# Mutating an antibody Fv against the CRISPR protein Csm2

Target, CRISPR system Cms protein Csm2 from Syntrophobacterales: MSKQSVKGPLDEHVETFKKELRRLDELTADRLVEIARVVGEDLKVRDIKLNQIRRFLDGVRKVEADLSRRDADFSRVRDKIVLLQPKLAYAAGRHSELRKFAEILEAAVRSGAEKEENFWKLLRFIEGVIAYHRFYGGKES

Starting Fv: VH: EVQLVQSGAEVKKPGESLKISCKASGYSFSDYAIGWVRQMPGKGLEWMGIIDLYLSLIRYSPSFQGQVTISADKSISTAYLQWSSLKASDTAMYYCARGRRFRYDFDYWGQGTLVTVSS VL: DIQMTQSPSSLSASVGDRVTITCQASQDFIGRFNWYQQKPGKAPKLLIYDASNLETGVPSRFSGSGSGTDFTLTISSLQPEDIATYYCQQSDWGLEYTFGQGTKVEIK

The site was largely helical, with nonpolar residues such as Val33, Leu123 and Ala131 among charged ones such as Arg61, Glu64, Arg124 and Glu127. The Fv met it through CDR-H2, CDR-H3, CDR-L1 and CDR-L3. Numbering is sequential along each chain; binder residues are marked VH or VL, and unmarked residues are the target's. All structures and changes in binding were computed, not measured.

## Round 1: VH Phe102Tyr

VH Phe102, in CDR-H3, lay against the target's Glu64, Leu123 and Glu127. With tyrosine engineered in, the target was predicted to find the binder an essentially unchanged partner. The new ring touched Glu64, Trp120 and Leu123, and its backbone hydrogen-bonded to Glu127. The hydroxyl seemed tolerated but brought no advantage, so phenylalanine stayed.

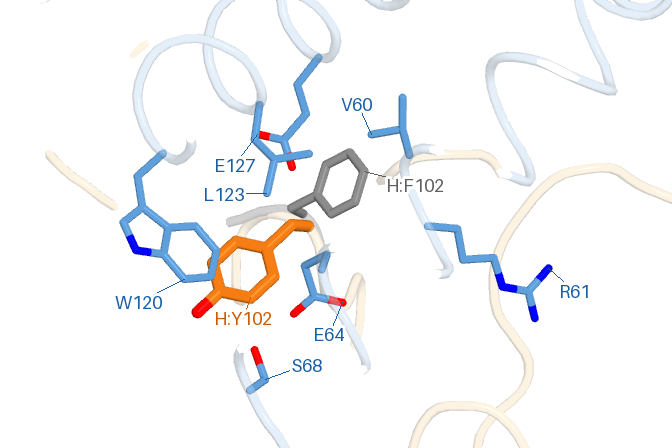
VH Phe102Tyr near the target's Glu64, Trp120, Leu123 and Glu127, with the old side chain gray, the new one orange and target residues blue. In every panel, a dashed line is a polar contact in that particular model; some don't hold up in repeat predictions, and the text doesn't count them.

## Round 2: VH Phe102Gln

The same ring, beside Leu123, was exchanged for a polar amide. The binder bearing glutamine was predicted to engage the target far less tightly than the starting design. The complex could not be modelled reliably, leaving no contacts to interpret. Losing a broad nonpolar face was a plausible cause.

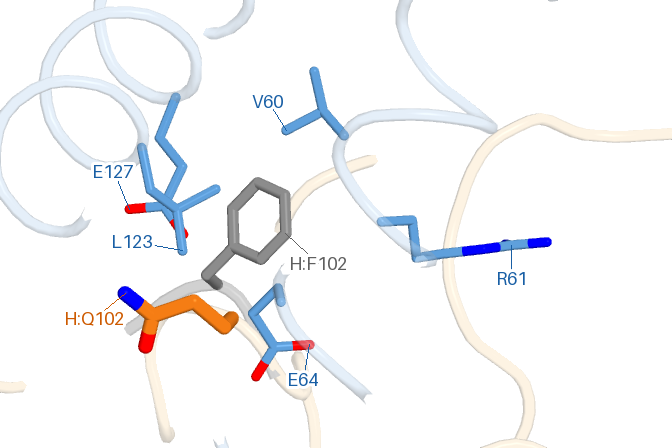
VH Phe102Gln with the target's Glu64, Leu123 and Glu127.

## Round 3: VL Arg32Glu

VL Arg32, in CDR-L1, formed a salt bridge with Glu64 but also pressed against the like-charged Arg61. The glutamate variant was predicted to bind about as well. It still touched Arg61 and now paired with its charge, while the Glu64 bridge disappeared. One ion pair had apparently been traded for another, and the mutation was not kept.

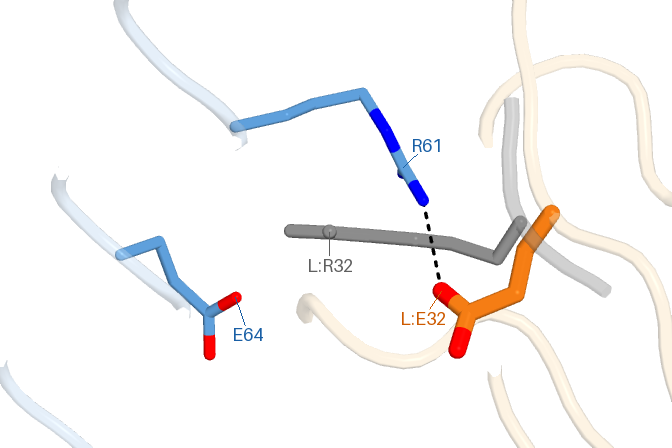
VL Arg32Glu with the target's Arg61 and Glu64.

## Round 4: VH Arg103Tyr

VH Arg103, in CDR-H3, only grazed Glu64 and Ser68. The tyrosine variant was computed to be a far worse binder, with no dependable placement on the target. Such light contacts did not explain so large a loss, though the positive charge may have mattered near Glu64, or the ring may have disturbed the loop.

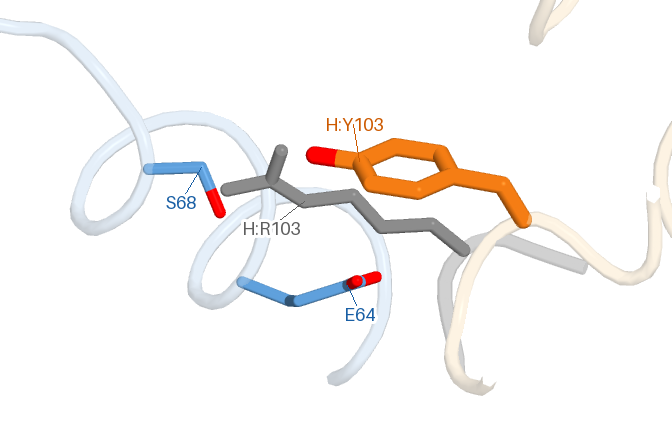
VH Arg103Tyr with the target's Glu64 and Ser68.

## Round 5: VL Ile30Val + VL Tyr49Pro

VL Ile30, in CDR-L1, rested on Leu50, Arg54 and Glu140, with a backbone hydrogen bond to Glu140. Framework residue VL Tyr49 had no lasting target contact. With both mutations, the predicted hold on the target was about the same. The shorter valine lost Leu50 but added a backbone hydrogen bond to Arg61, perhaps in compensation, and the proline made no lasting contact either. Neither was kept.

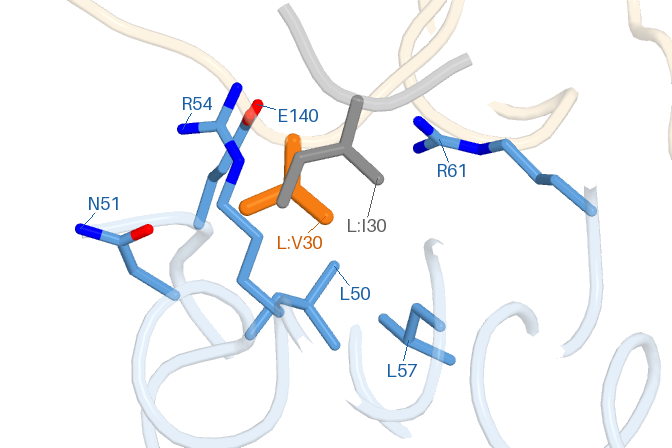
VL Ile30Val with the target's Leu50, Arg54, Arg61 and Glu140.

## Round 6: VH Tyr104Arg

VH Tyr104, in CDR-H3, leaned on Glu127 and hydrogen-bonded to it. With arginine there, the target was expected to find the binder a tighter partner. The long side chain still lay along Glu127 and now formed a salt bridge, while VH Arg59 gained a hydrogen bond to the backbone of Arg134. A charged partner probably suited the carboxylate better than a neutral hydroxyl. This became the best design so far.

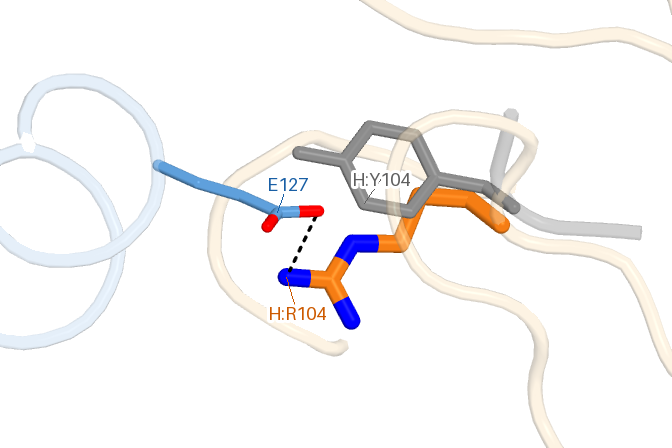
VH Tyr104Arg with the target's Glu127.

## Round 7: VH Phe102Tyr

Tyrosine was tried again, now alongside VH Arg104. Here VH Phe102 touched Glu64, Trp120, Leu123 and Arg124, and its backbone bonded to Glu127. The binder bearing tyrosine was predicted to engage the target far less tightly than the best design so far. It hydrogen-bonded to Arg124 but lost Glu64, Trp120 and the backbone bond, and CDR-H2 contacts with Val33 and Arg124 also went. A mutation neutral in round 1 seemed to shift the ring unfavorably in this setting.

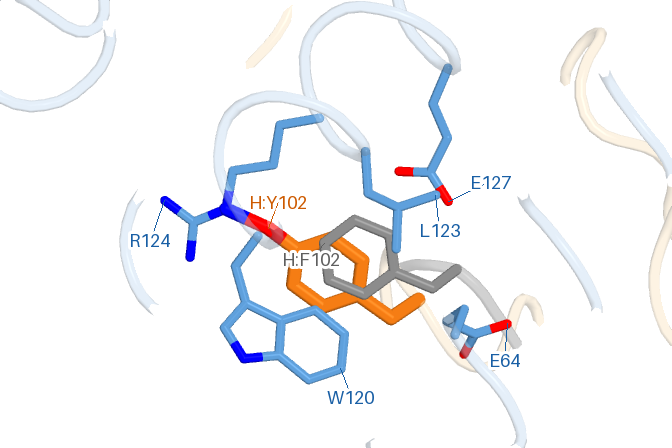
VH Phe102Tyr with the target's Glu64, Trp120, Leu123, Arg124 and Glu127.

## Round 8: VH Phe102Arg

Arginine replaced the same ring, which sat between the acidic Glu64 and Glu127. This variant was predicted to bind worse. It touched only Trp120 and formed no salt bridge with either glutamate, and VL Ile30 lost Leu50. Despite the nearby acids, the position appeared to need nonpolar surface more than charge.

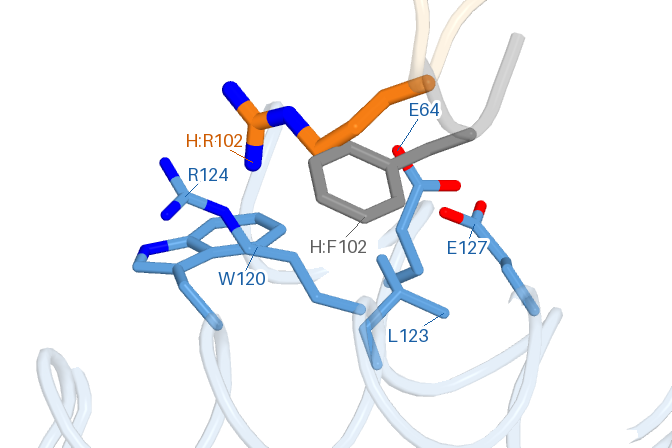
VH Phe102Arg with the target's Glu64, Trp120, Leu123, Arg124 and Glu127.

## Round 9: VH Tyr54Phe

VH Tyr54, in CDR-H2, nestled against Ala29, Val33 and Arg124. The phenylalanine variant was computed to be a better binder than the best design so far. It retained those neighbors and reached Leu32. Elsewhere, VH Arg59 met Phe135 and the backbone of VL Phe29 bonded to Arg54. A ring without a hydroxyl may have settled more easily into this mostly nonpolar patch. The mutation was carried forward.

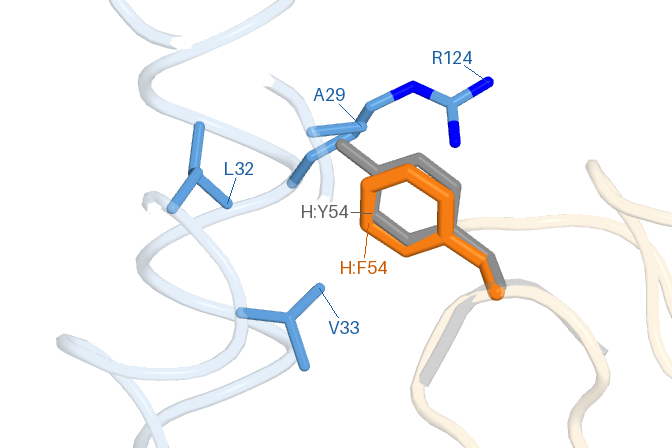
VH Tyr54Phe with the target's Ala29, Leu32, Val33 and Arg124.

## Round 10: VH Phe102Tyr

With VH Phe54 in place, VH Phe102 contacted Leu123 and Glu127 and kept its backbone bond to the latter. On changing it to tyrosine, the predicted hold loosened. The new ring actually touched more, adding Glu64, Trp120 and Arg124, but VH Arg59 left Phe135 and VL Gly31 lost its backbone bond to Arg61. The local contacts did not explain the decline; the cost may have fallen elsewhere.

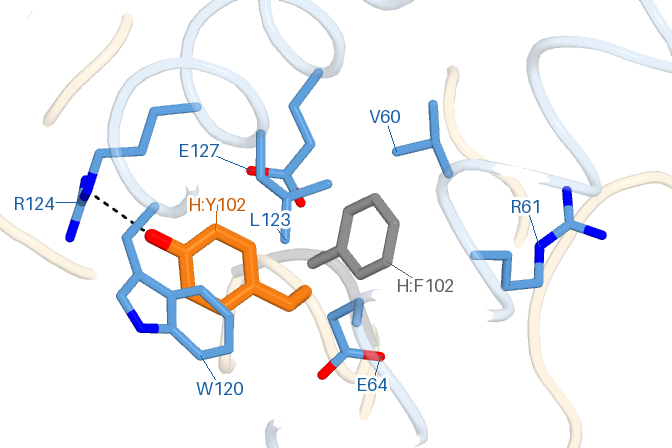
VH Phe102Tyr with the target's Glu64, Trp120, Leu123, Arg124 and Glu127.

## Round 11: VL Arg32Tyr

VL Arg32 still pressed against Arg61, but by now lacked its Glu64 salt bridge. With tyrosine substituted, the target was predicted to find the binder a tighter partner. The ring lay against Arg61, and VL Trp93 gained contact with Arg61 and Leu123. Glutamate had also removed the repulsion, without benefit in an earlier background, so an aromatic face against the arginine may have been what helped. Tyrosine was kept.

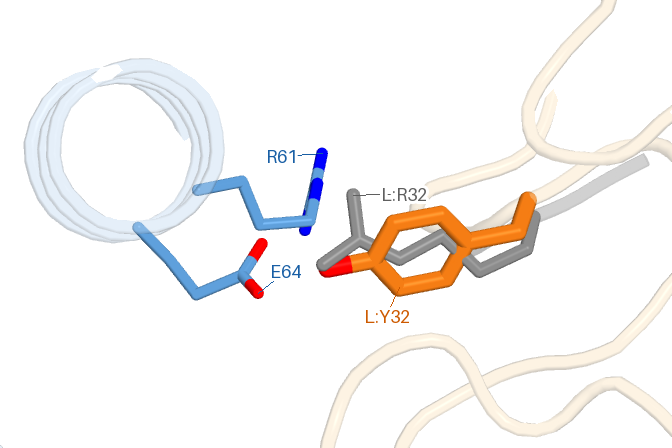
VL Arg32Tyr with the target's Arg61 and Glu64.

## Round 12: VH Arg103Lys + VL Phe29Leu

VH Arg103 now formed a salt bridge with Glu64 and a hydrogen bond with Ser68. VL Phe29, in CDR-L1, bonded to Arg54 through its backbone. The binder bearing both mutations was predicted to engage the target more tightly than the best design so far. Both new residues preserved those interactions. Elsewhere, VH Asp31 paired with Arg124, VL Gln27 bonded to Glu140 and the VL Ile30 backbone bonded to Arg61, although Arg54 lost its contacts with VL Asp28 and VL Ile30. The gain may have come from this resettling, and neither mutation could be credited alone. Both were carried forward.

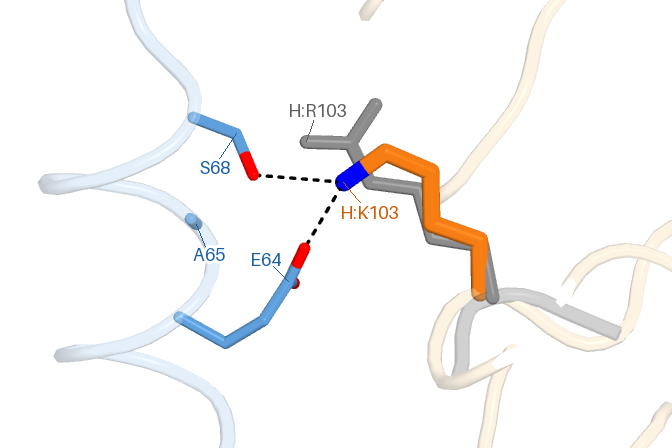
VH Arg103Lys with the target's Glu64, Ala65 and Ser68.

## Round 13: VL Trp93Thr

VL Trp93, in CDR-L3, spanned Val60, Arg61, Ile126, Glu127 and Ile130. The threonine variant was predicted to bind far worse, and no trustworthy bound structure emerged. A small polar side chain presumably could not cover the surface that the indole had bridged.

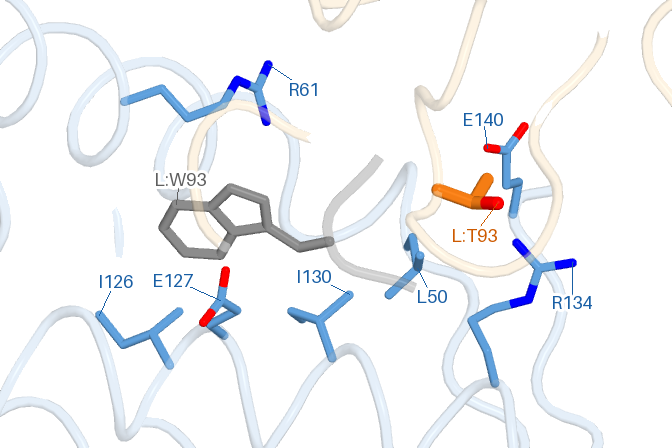
VL Trp93Thr laid onto the earlier design's pose, with the target's Arg61, Ile126, Glu127 and Ile130.

## Round 14: VH Phe102Ala

VH Phe102 now touched Glu64, Trp120, Leu123, Arg124 and Glu127. The alanine variant was computed to be a far worse binder. Its methyl group reached only Glu64, and neighboring VH Lys103 lost its salt bridge. New contacts elsewhere, including a hydrogen bond from VL Tyr32 to Glu64, did not compensate. The ring probably both filled space and steadied the loop.

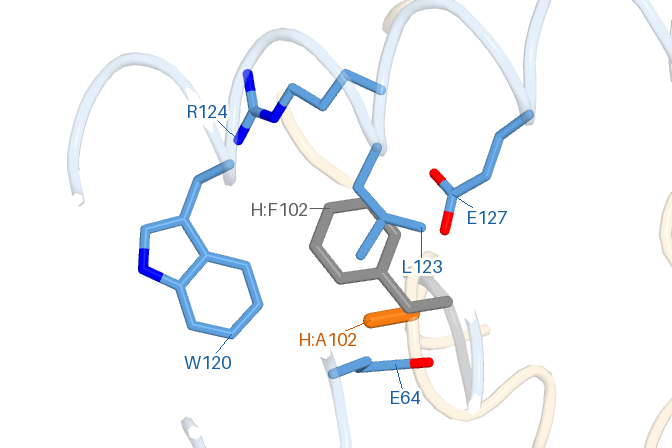
VH Phe102Ala with the target's Glu64, Trp120, Leu123, Arg124 and Glu127.

## Round 15: VH Arg59Phe

VH Arg59, in CDR-H2, lay against the like-charged Arg134. With phenylalanine there, the predicted hold loosened. The ring touched Ala131, Arg134 and Phe135, and VL Asp50 gained a salt bridge with Arg61, while VL Gln27 lost its bond to Glu140. These mostly favorable-looking changes did not account for the result, and arginine stayed.

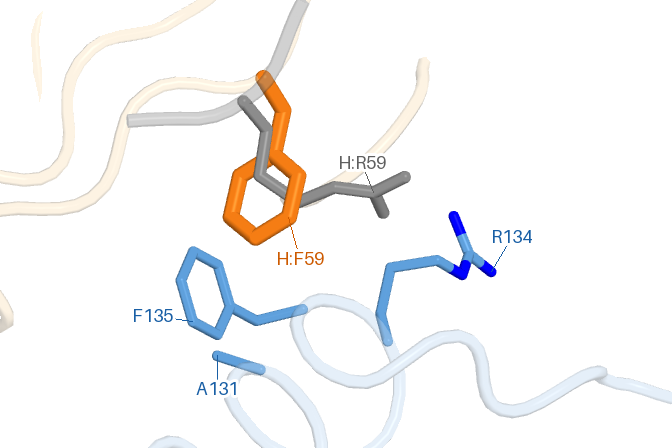
VH Arg59Phe with the target's Ala131, Arg134 and Phe135.

## Round 16: VH Phe54Tyr

This mutation reversed round 9 at a ring touching Ala29, Leu32, Val33 and Arg124. With the hydroxyl restored, the target was expected to find the binder much the same partner. Only the Leu32 contact was lost. The advantage of phenylalanine therefore seemed to depend on the rest of the design, though it remained in place.

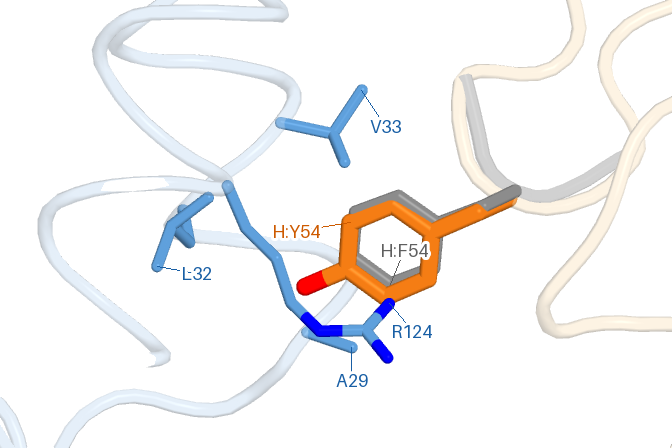
VH Phe54Tyr with the target's Ala29, Leu32, Val33 and Arg124.

## Round 17: VH Phe102Asn + VL Leu29Glu

VH Phe102 covered its patch around Trp120 and Leu123, and the VL Leu29 backbone bonded to Arg54. The binder bearing both mutations was predicted to engage the target less tightly than the best design so far. Asparagine touched only Leu123, and the glutamate lost the backbone bond and sat near the like-charged Glu140. VH Asp31, VH Arg101 and VH Lys103 lost their salt bridges, although VL Asp28 regained one with Arg54. Either mutation could have been responsible.

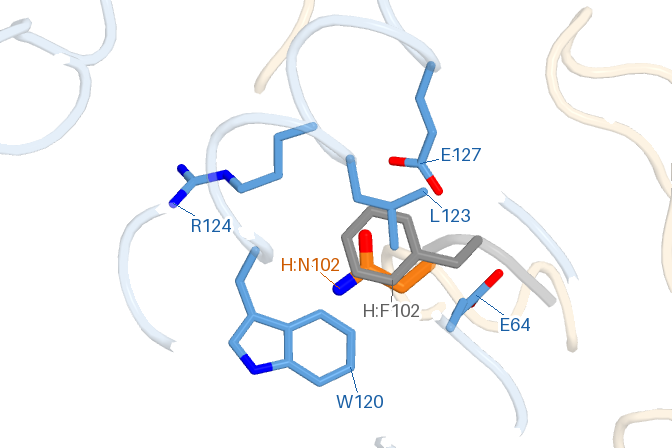
VH Phe102Asn with the target's Glu64, Trp120, Leu123, Arg124 and Glu127.

## The best design and what the target wants

The best design overall came from round 12 and carried VH Tyr54Phe + VH Arg103Lys + VH Tyr104Arg + VL Phe29Leu + VL Arg32Tyr. It was predicted to bind far better than the start, with a confidently modelled interface.

Final Fv: VH: EVQLVQSGAEVKKPGESLKISCKASGYSFSDYAIGWVRQMPGKGLEWMGIIDLFLSLIRYSPSFQGQVTISADKSISTAYLQWSSLKASDTAMYYCARGRRFKRDFDYWGQGTLVTVSS VL: DIQMTQSPSSLSASVGDRVTITCQASQDLIGYFNWYQQKPGKAPKLLIYDASNLETGVPSRFSGSGSGTDFTLTISSLQPEDIATYYCQQSDWGLEYTFGQGTKVEIK

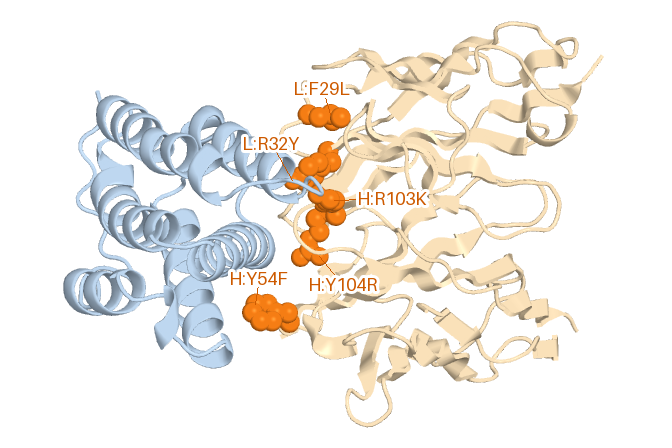
The whole final complex, with the target pale blue, the binder pale orange and side chains that differ from the start as orange spheres.

The predictions favored two aromatic anchors: phenylalanine at VH 102, against Trp120 and Leu123, and tryptophan at VL 93, across Val60, Ile126 and Ile130. Beside them, they favored positive side chains facing the target's acids, with arginine at VH 104 for Glu127 and lysine or arginine at VH 103 for Glu64. Tyrosine at VL 32 suited Arg61, and a ring at VH 54 suited the Ala29 and Val33 patch, with phenylalanine ahead in only one background. VH Leu55, VH Leu57 and VL Leu95 covered the stretch from Gly128 to Phe135, and VL Asp92 and VL Glu96 paired with Arg134, but these were never varied.

The predictions argued against small, polar or charged replacements for the anchors, against tyrosine at VH 102 once VH Arg104 was present, and against the rings tried at VH 103 and VH 59. Neither added contacts nor the removal of a like-charge pair guaranteed a computed gain, so each mutation had to be judged within the design that carried it.